Scientist: The target is a GIY-YIG domain-containing protein from Actinomycetes.

Target sequence: MAFTYILECADGSYYVGSTTDLERRVAQHAAGEGAAYTRRRRPVKLAWSMQMDSIAEAYYLEKKLQGWSRAKRRCVVEGRYADLKSNMKE

Starting minibinder: ENEEEIEKMNPDEIVDKLIELLARVENGEFDEEVQDIMRKVIMAYVKILFKERGLEDDYEKKEKIKKAIEKMSPAELKQAAQKVILYIFVKDFQ

Modelled complex:
Amino acid sequence: MAFTYILECADGSYYVGSTTDLERRVAQHAAGEGAAYTRRRRPVKLAWSMQMDSIAEAYYLEKKLQGWSRAKRRCVVEGRYADLKSNMKE
Amino acid sequence: ENEEEIEKMNPDEIVDKLIELLARVENGEFDEEVQDIMRKVIMAYVKILFKERGLEDDYEKKEKIKKAIEKMSPAELKQAAQKVILYIFVKDFQ
């Protein structure tokens, strides 16, 4: 059991990650113990998550989402899949 | 829309249908009819994946997945639909 997740940082930017323990990982980020990127941009909040069958699959989706534009990641966070489809045609 | 038409959907049609169904869910329309259509559309994508991998004849594994989809709670089903949409997008749009 694993998760792909997106945090919204204080500056409005997004951080994409993957983990086997979502609650613990989010707490690590909130405490400044997660990553340099999120530490410098606290407070952070969990904006989106998706349970995956394995950590390998969670990591695959993480890397794909990291390669997407901010606009596409925002569509994911906001659940705007019709708009996401339109953005995929850029 | 009947099961035969759903089974013939290509990935773009599957995405469009799932987006439509998810919009209905957001408007409070998540009864057994909508759930049943959603399960069939998700299974149509599973069958496409099996065909692409040369596994069309693995009836036992397909049946196990179908039963798992049938056992999904409404929340799990909604998430499965979203996952299918994202998988199609990441596969087709690097």

All structures and binding effects here are model predictions, so experiments might show something different.

The first candidate is Q82E/F89D. In the binder's fifth helix, Gln82 touches target Tyr81, and Phe89 lies against target Trp68, Leu84, Lys85 and Met88. Is this a predicted improvement?

Colleague: No, a large step backward, with no reliable bound arrangement. Putting a charge in that largely greasy patch is probably costly, though the swaps aren't separated.

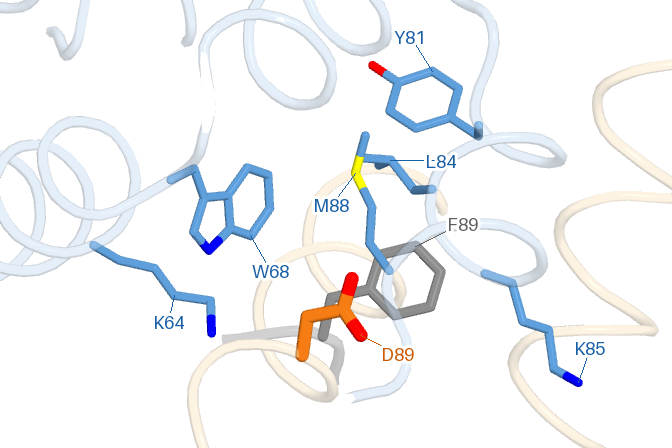
F89D near target Trp68, Leu84, Lys85 and Met88, with the old side chain gray, the new one orange and target residues blue. Throughout, dashed lines are the polar contacts of just the one model drawn; only those that persist from model to model count as bonds in the text.

Scientist: Binder Arg24, in helix two, has no lasting target contact. Can R24K be regarded as beneficial?

Colleague: No, it's predicted to be inconsequential. Lysine keeps the charge and doesn't engage the target either.

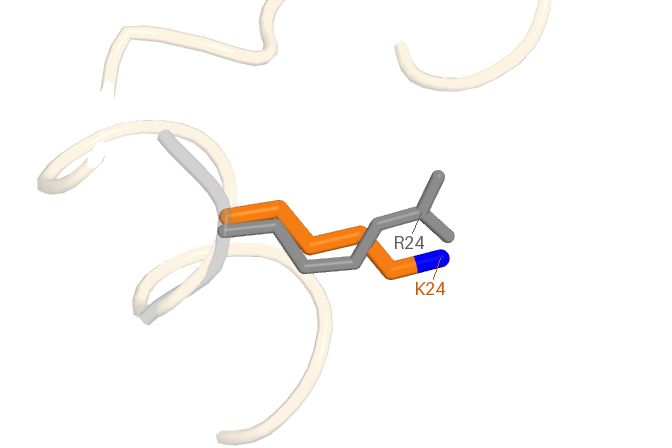
R24K, with no target residue close enough to draw.

Scientist: Q82A alone shortens the binder glutamine touching target Tyr81. Is binding expected to be tighter?

Colleague: No, about as tight. Alanine still reaches that tyrosine, so the amide seems dispensable.

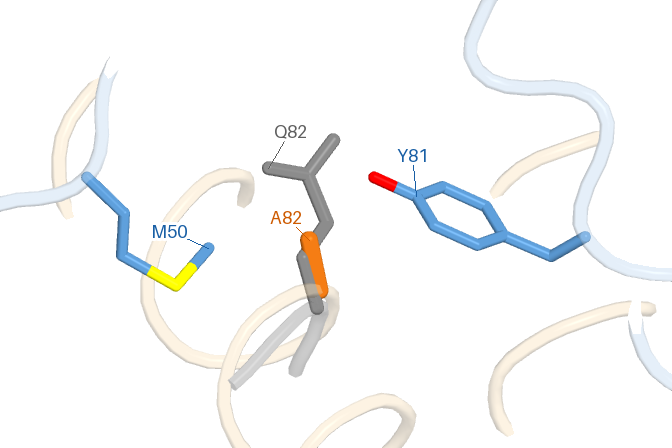
Q82A beside target Met50 and Tyr81.

Scientist: Now D12K/I19V/F89A/Q94W. In binder helix two, Asp12 pairs with target Lys85, and Ile19 touches target Tyr81, Ala82 and Lys85. Binder Phe89 fills its patch, and terminal Gln94 grazes target Lys64. Does this outperform the parent?

Colleague: It's predicted to underperform badly. The salt bridge goes, Val19 keeps only target Ala82, and Ala89 only target Trp68 and Met88. Binder Trp94 reaches Met88, but Leu22 and Phe93 lose their contacts. Thinner packing is a likely cause.

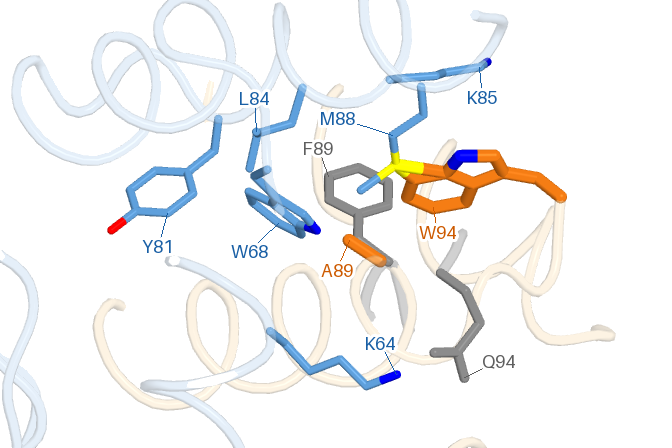
F89A/Q94W near target Lys64, Trp68 and Met88.

Scientist: What would you anticipate from I19L/L22F/Q82S/F93M? Binder Ile19, Leu22 and Gln82 all meet target Tyr81, while Phe93, in the tail, touches target Met88.

Colleague: A predicted decline. Binder Leu19 and Ser82 keep their partners, and Met93 adds target Trp68, but Phe22 only brushes Tyr81 and binder Asp12 loses its salt bridge. No single swap can be blamed.

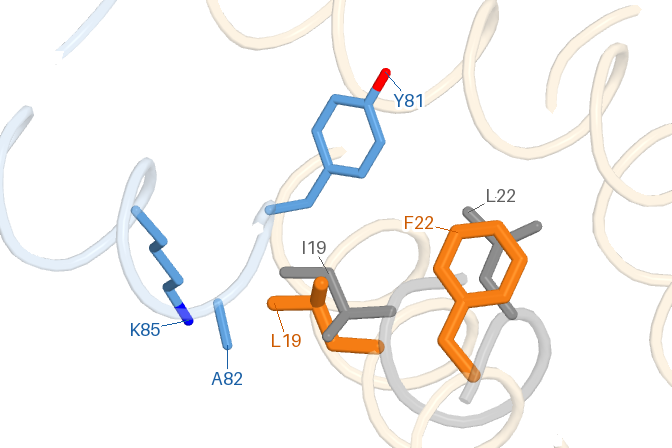
I19L/L22F beside target Tyr81, Ala82 and Lys85.

Scientist: I19T/Y87M/F89Y/F93I changes binder Ile19, Phe89 and Phe93, with the contacts already described, plus Tyr87, which touches target Met52. An improvement?

Colleague: No, a predicted step backward. Binder Tyr89 keeps the patch, Met87 shifts to target Tyr60, and Ile93 adds target Trp68. However, binder Thr19 and Leu22 both let go of target Tyr81, and Asp12 of target Lys85, suggesting a looser second helix.

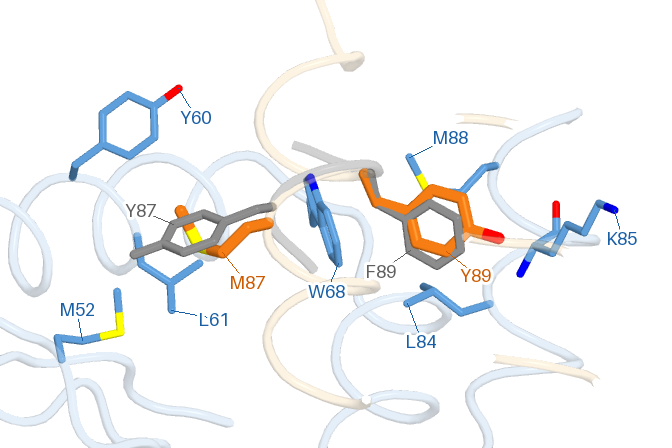
F89Y/Y87M near target Met52, Tyr60, Trp68 and Met88.

Scientist: D12Y replaces a binder aspartate paired with target Lys85. Is that beneficial?

Colleague: It's inconsequential in the predictions. Tyrosine makes no lasting contact, so this salt bridge appears expendable, perhaps because binder Asp16 pairs with the same lysine.

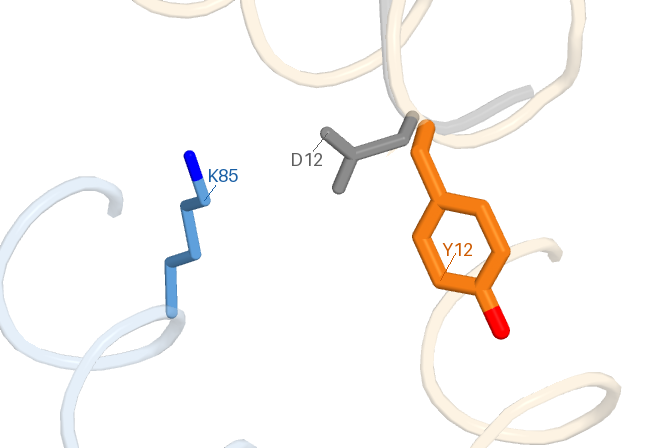
D12Y near target Lys85.

Scientist: D12V/F93L changes that aspartate and the binder ring on target Met88. Tighter binding?

Colleague: No, weaker binding is predicted. Binder Val12 has no partner, Leu93 keeps Met88, and Leu22 slips off target Tyr81. Since the salt bridge seemed expendable, that slip may matter more.

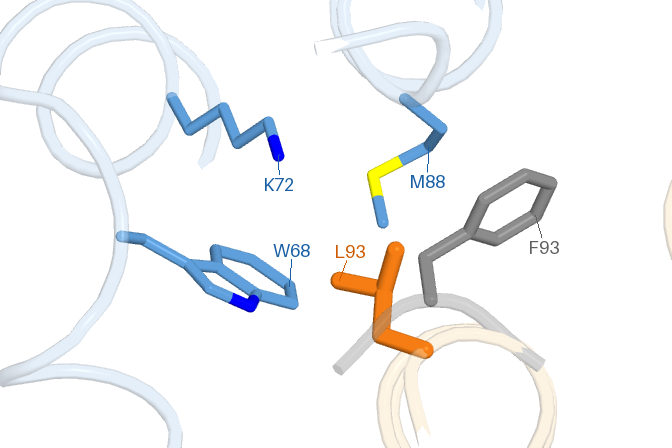
F93L near target Trp68, Lys72 and Met88.

Scientist: Consider L22W/L86I. Binder Leu22 touches target Tyr81, and Leu86 nestles among target Trp48, Met50 and Trp68. Does it beat the parent?

Colleague: Predicted performance is on par. Binder Trp22 keeps Tyr81, which gains a hydrogen bond from binder Gln82, while Ile86 moves to target Leu61 and Val76. One hydrophobic fit apparently substitutes for another.

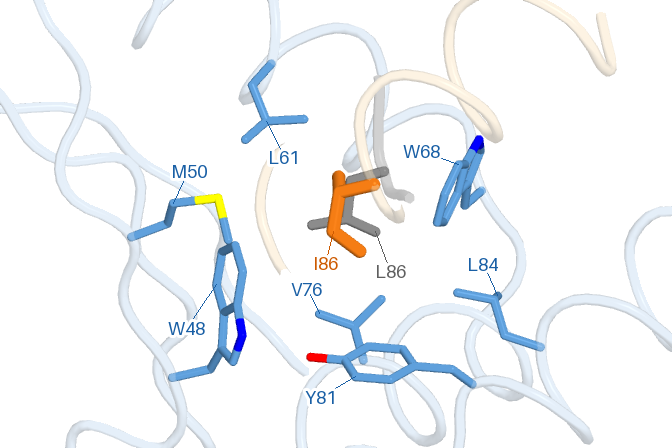
L86I among target Trp48, Met50, Leu61, Trp68 and Val76.

Scientist: Binder Val90 rests against target Lys64 and Trp68. What would you expect from V90D?

Colleague: A steep predicted decline. Aspartate forms a salt bridge with Lys64 but loses Trp68. The ion pair probably can't repay the cost of stripping water from a carboxylate here.

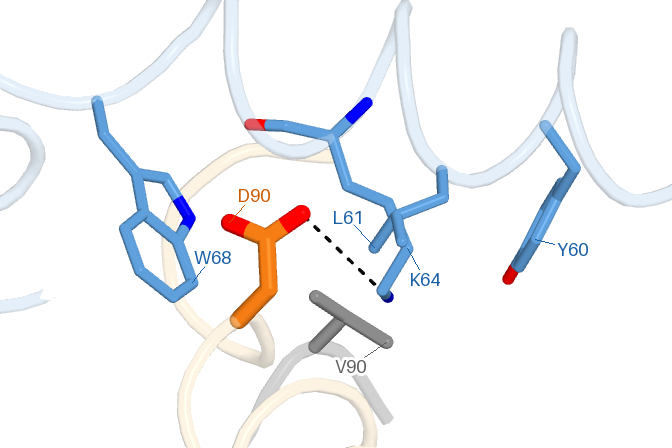
V90D near target Lys64 and Trp68.

Scientist: Next is V15I/L86E/Y87T/V90L. Binder Val15 grazes target Lys85, Leu86 occupies its hydrophobic pocket, Tyr87 touches target Met52, and Val90 meets target Lys64 and Trp68. An improvement?

Colleague: No, a major predicted setback, without a dependable docking position. Glutamate in the pocket is my main suspect, though it isn't isolated.

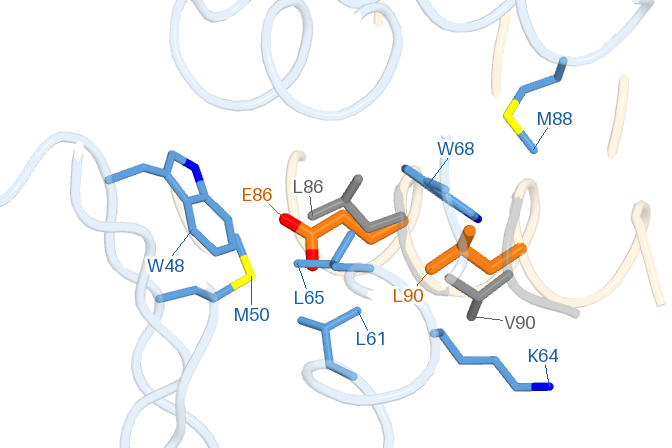
V90L/L86E laid onto the parent's pose, near target Trp48, Met50, Lys64 and Trp68.

Scientist: Is L86P beneficial, in that pocket of target Trp48, Met50 and Trp68?

Colleague: It's predicted to be severely detrimental, and no convincing complex forms. Proline lacks a backbone NH and probably distorts the binder helix that carries most contacts.

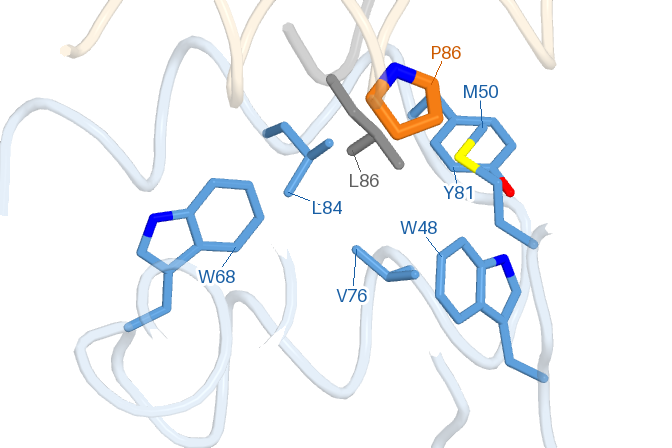
L86P near target Trp48, Met50 and Trp68.

Scientist: Binder Lys83 touches target Met50 and hydrogen-bonds to the target's Gln51 backbone, while binder Phe93 touches target Met88. Does K83H/F93W bind more tightly?

Colleague: Less tightly, by prediction. Histidine keeps Met50 without the hydrogen bond, perhaps lacking the reach. Tryptophan touches target Met88 and Lys89, but binder Leu22 loses target Tyr81. Either swap could be responsible.

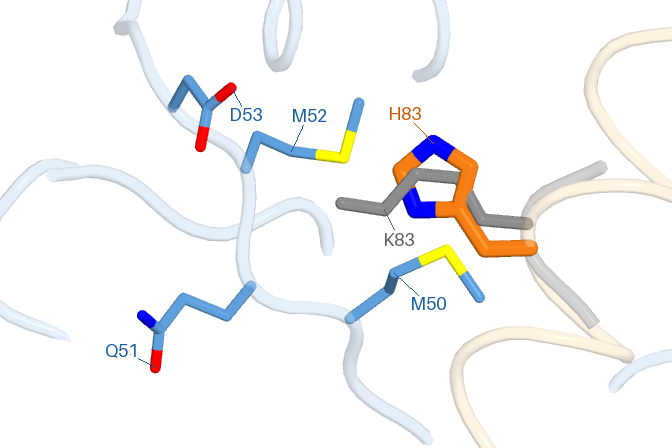
K83H near target Met50, Gln51, Met52 and Asp53.

Scientist: Take D16Y/I19V/Q82A/I85R. Binder Asp16 pairs with target Lys85, and binder Ile19, Gln82 and Ile85 surround target Tyr81. Does it outperform the parent?

Colleague: It's predicted to fall far short. Binder Arg85 and Glu26 gain hydrogen bonds to the target backbone, but both salt bridges to Lys85 vanish, and binder Val19 and Leu22 miss Tyr81. The polar additions seem poor compensation.

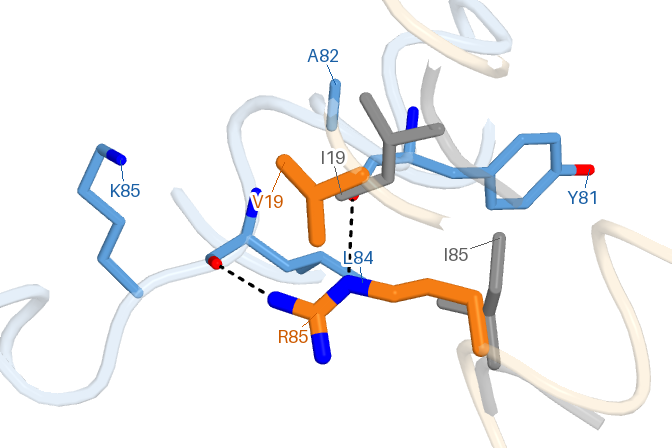
I19V/I85R near target Tyr81, Ala82, Leu84 and Lys85.

Scientist: What do you anticipate from Y87F/V90A? Binder Tyr87 touches target Met52, and Val90 touches target Lys64 and Trp68.

Colleague: A predicted improvement, making this the new parent. Phenylalanine contacts target Met52, Glu57, Tyr60 and Leu61, while alanine keeps only Lys64. Binder Lys83 trades its backbone hydrogen bond for a salt bridge with Glu57. Losing the hydroxyl may let the ring settle deeper, though the smaller neighbor could also help.

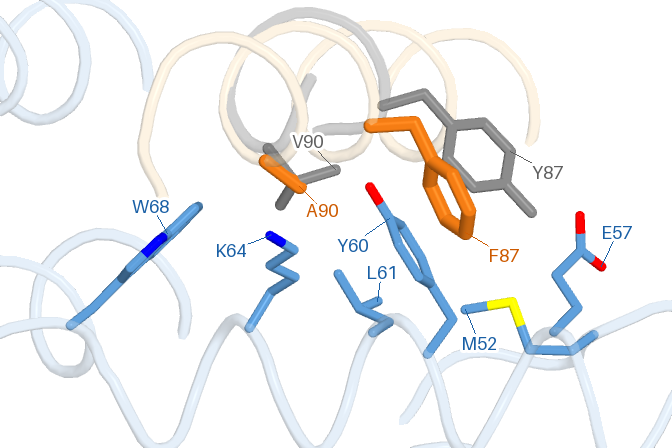
Y87F/V90A near target Met52, Glu57, Tyr60, Leu61 and Lys64.

Scientist: On that parent comes N2T/Q82A/F87M/F93L. Binder Asn2 has no partner, Gln82 touches target Tyr81, Phe87 has its new site, and Phe93 touches target Met88. An improvement?

Colleague: No, predicted to be on par. Binder Thr2 stays unengaged, Ala82 keeps Tyr81, Met87 holds target Glu57 and Tyr60, and Leu93 adds target Trp68. Gains and losses may balance.

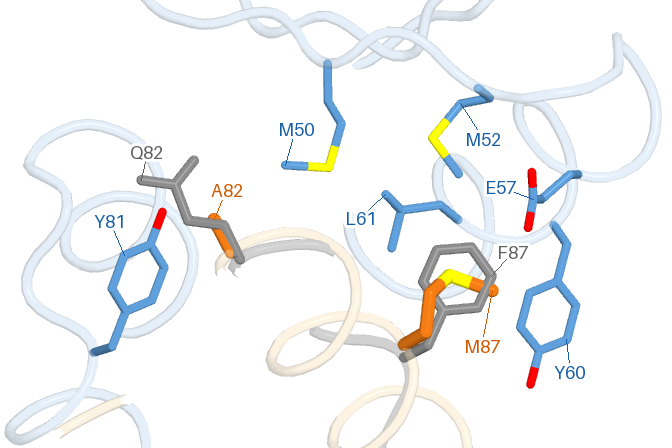
F87M/Q82A near target Glu57, Tyr60 and Tyr81.

Scientist: In K47R/A68K/Q82A/V84T, binder Gln82 touches target Tyr81, while Lys47, Ala68 and Val84, in helices three, four and five, lack lasting contacts. Beneficial?

Colleague: Yes, predicted to be beneficial, and it becomes the parent. Binder Lys68 forms a salt bridge with target Asp53, Ala82 keeps Tyr81, and Arg47 and Thr84 remain unengaged. The charge pair is a plausible reason, but isn't tested alone.

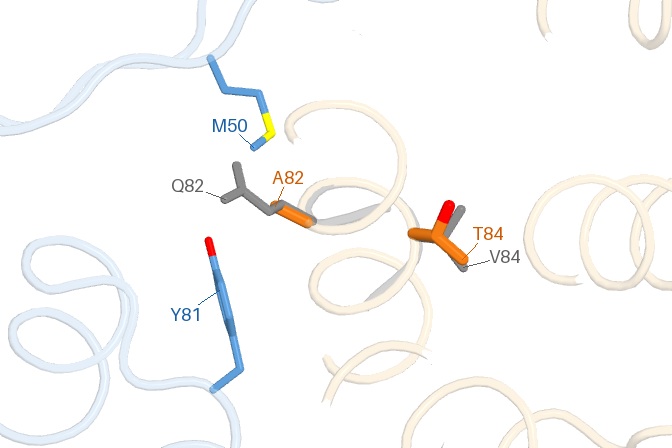
Q82A/V84T near target Met50 and Tyr81.

Scientist: Binder Lys91, late in helix five, just grazes target Tyr60. Does K91I bind more tightly?

Colleague: Yes, tighter binding is predicted, so it's carried forward. Isoleucine sits against the tyrosine, probably offering a better nonpolar surface than flexible lysine. That apparently outweighs lost contacts from binder Asp12, Leu86 and Phe93 to target Lys85, Tyr81 and Met88, respectively.

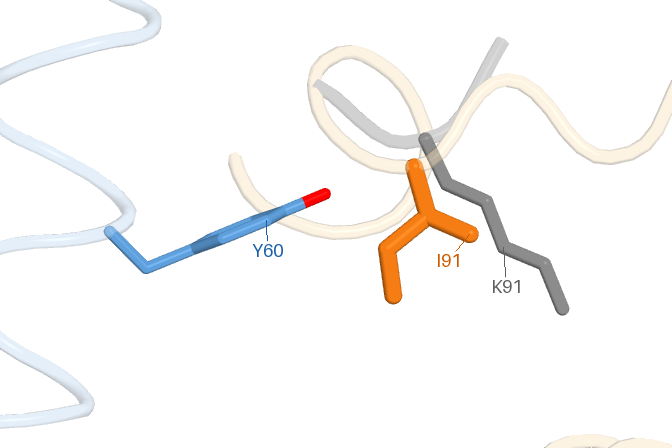
K91I beside target Tyr60.

Scientist: Now K83R/F89Q. Binder Lys83 touches target Met50 and Met52 and pairs with target Asp53 and Glu57. Binder Phe89 covers target Trp68, Leu84, Lys85 and Met88. Does this outperform the parent?

Colleague: It's predicted to do far worse. Arginine keeps the methionines but neither salt bridge, glutamine keeps only Trp68, and binder Ile19 and Leu22 leave target Tyr81. Both swaps plausibly contribute.

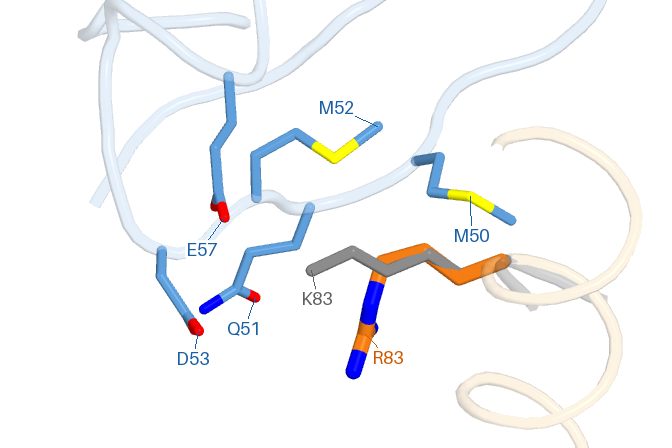
K83R near target Met50, Met52, Asp53 and Glu57.

Scientist: Which design is best overall?

Colleague: The one carrying K47R/A68K/Q82A/V84T/Y87F/V90A/K91I. It has a confidently modelled interface and is predicted to bind far better than the start.

Final sequence: ENEEEIEKMNPDEIVDKLIELLARVENGEFDEEVQDIMRKVIMAYVRILFKERGLEDDYEKKEKIKKKIEKMSPAELKQAAAKTILFIFAIDFQ

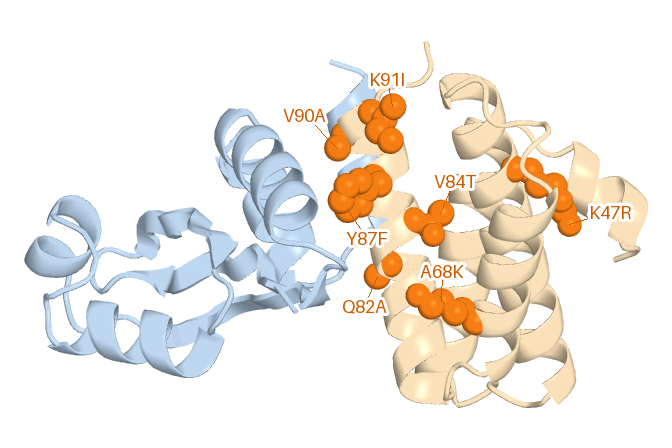
The final complex, with the target pale blue, the binder pale orange and side chains that differ from the start as orange spheres.

Scientist: So what does this target want?

Colleague: The predictions favor an unbroken, largely hydrophobic fifth helix. That means an aliphatic residue at binder position 86 for the pocket by target Trp48, Met50 and Trp68, and phenylalanine at 89 against target Trp68, Leu84 and Met88. They favor a nonpolar residue such as phenylalanine at 87, paired with alanine at 90, and isoleucine at 91 against target Tyr60.

Binder Ile19, Leu22 and Ile85 enclose target Tyr81, where position 82 can be small. The best design also pairs binder Lys83 with target Asp53 and Glu57, and binder Asp16 with target Lys85, while Asp12 seems optional.

The clearest things to avoid are proline at 86 and aspartate at 90. From combined swaps, the predictions also disfavor charge at 85, 86 or 89, and smaller side chains at 19 or 89. A new salt bridge or hydrogen bond shouldn't be expected to make up for lost hydrophobic packing.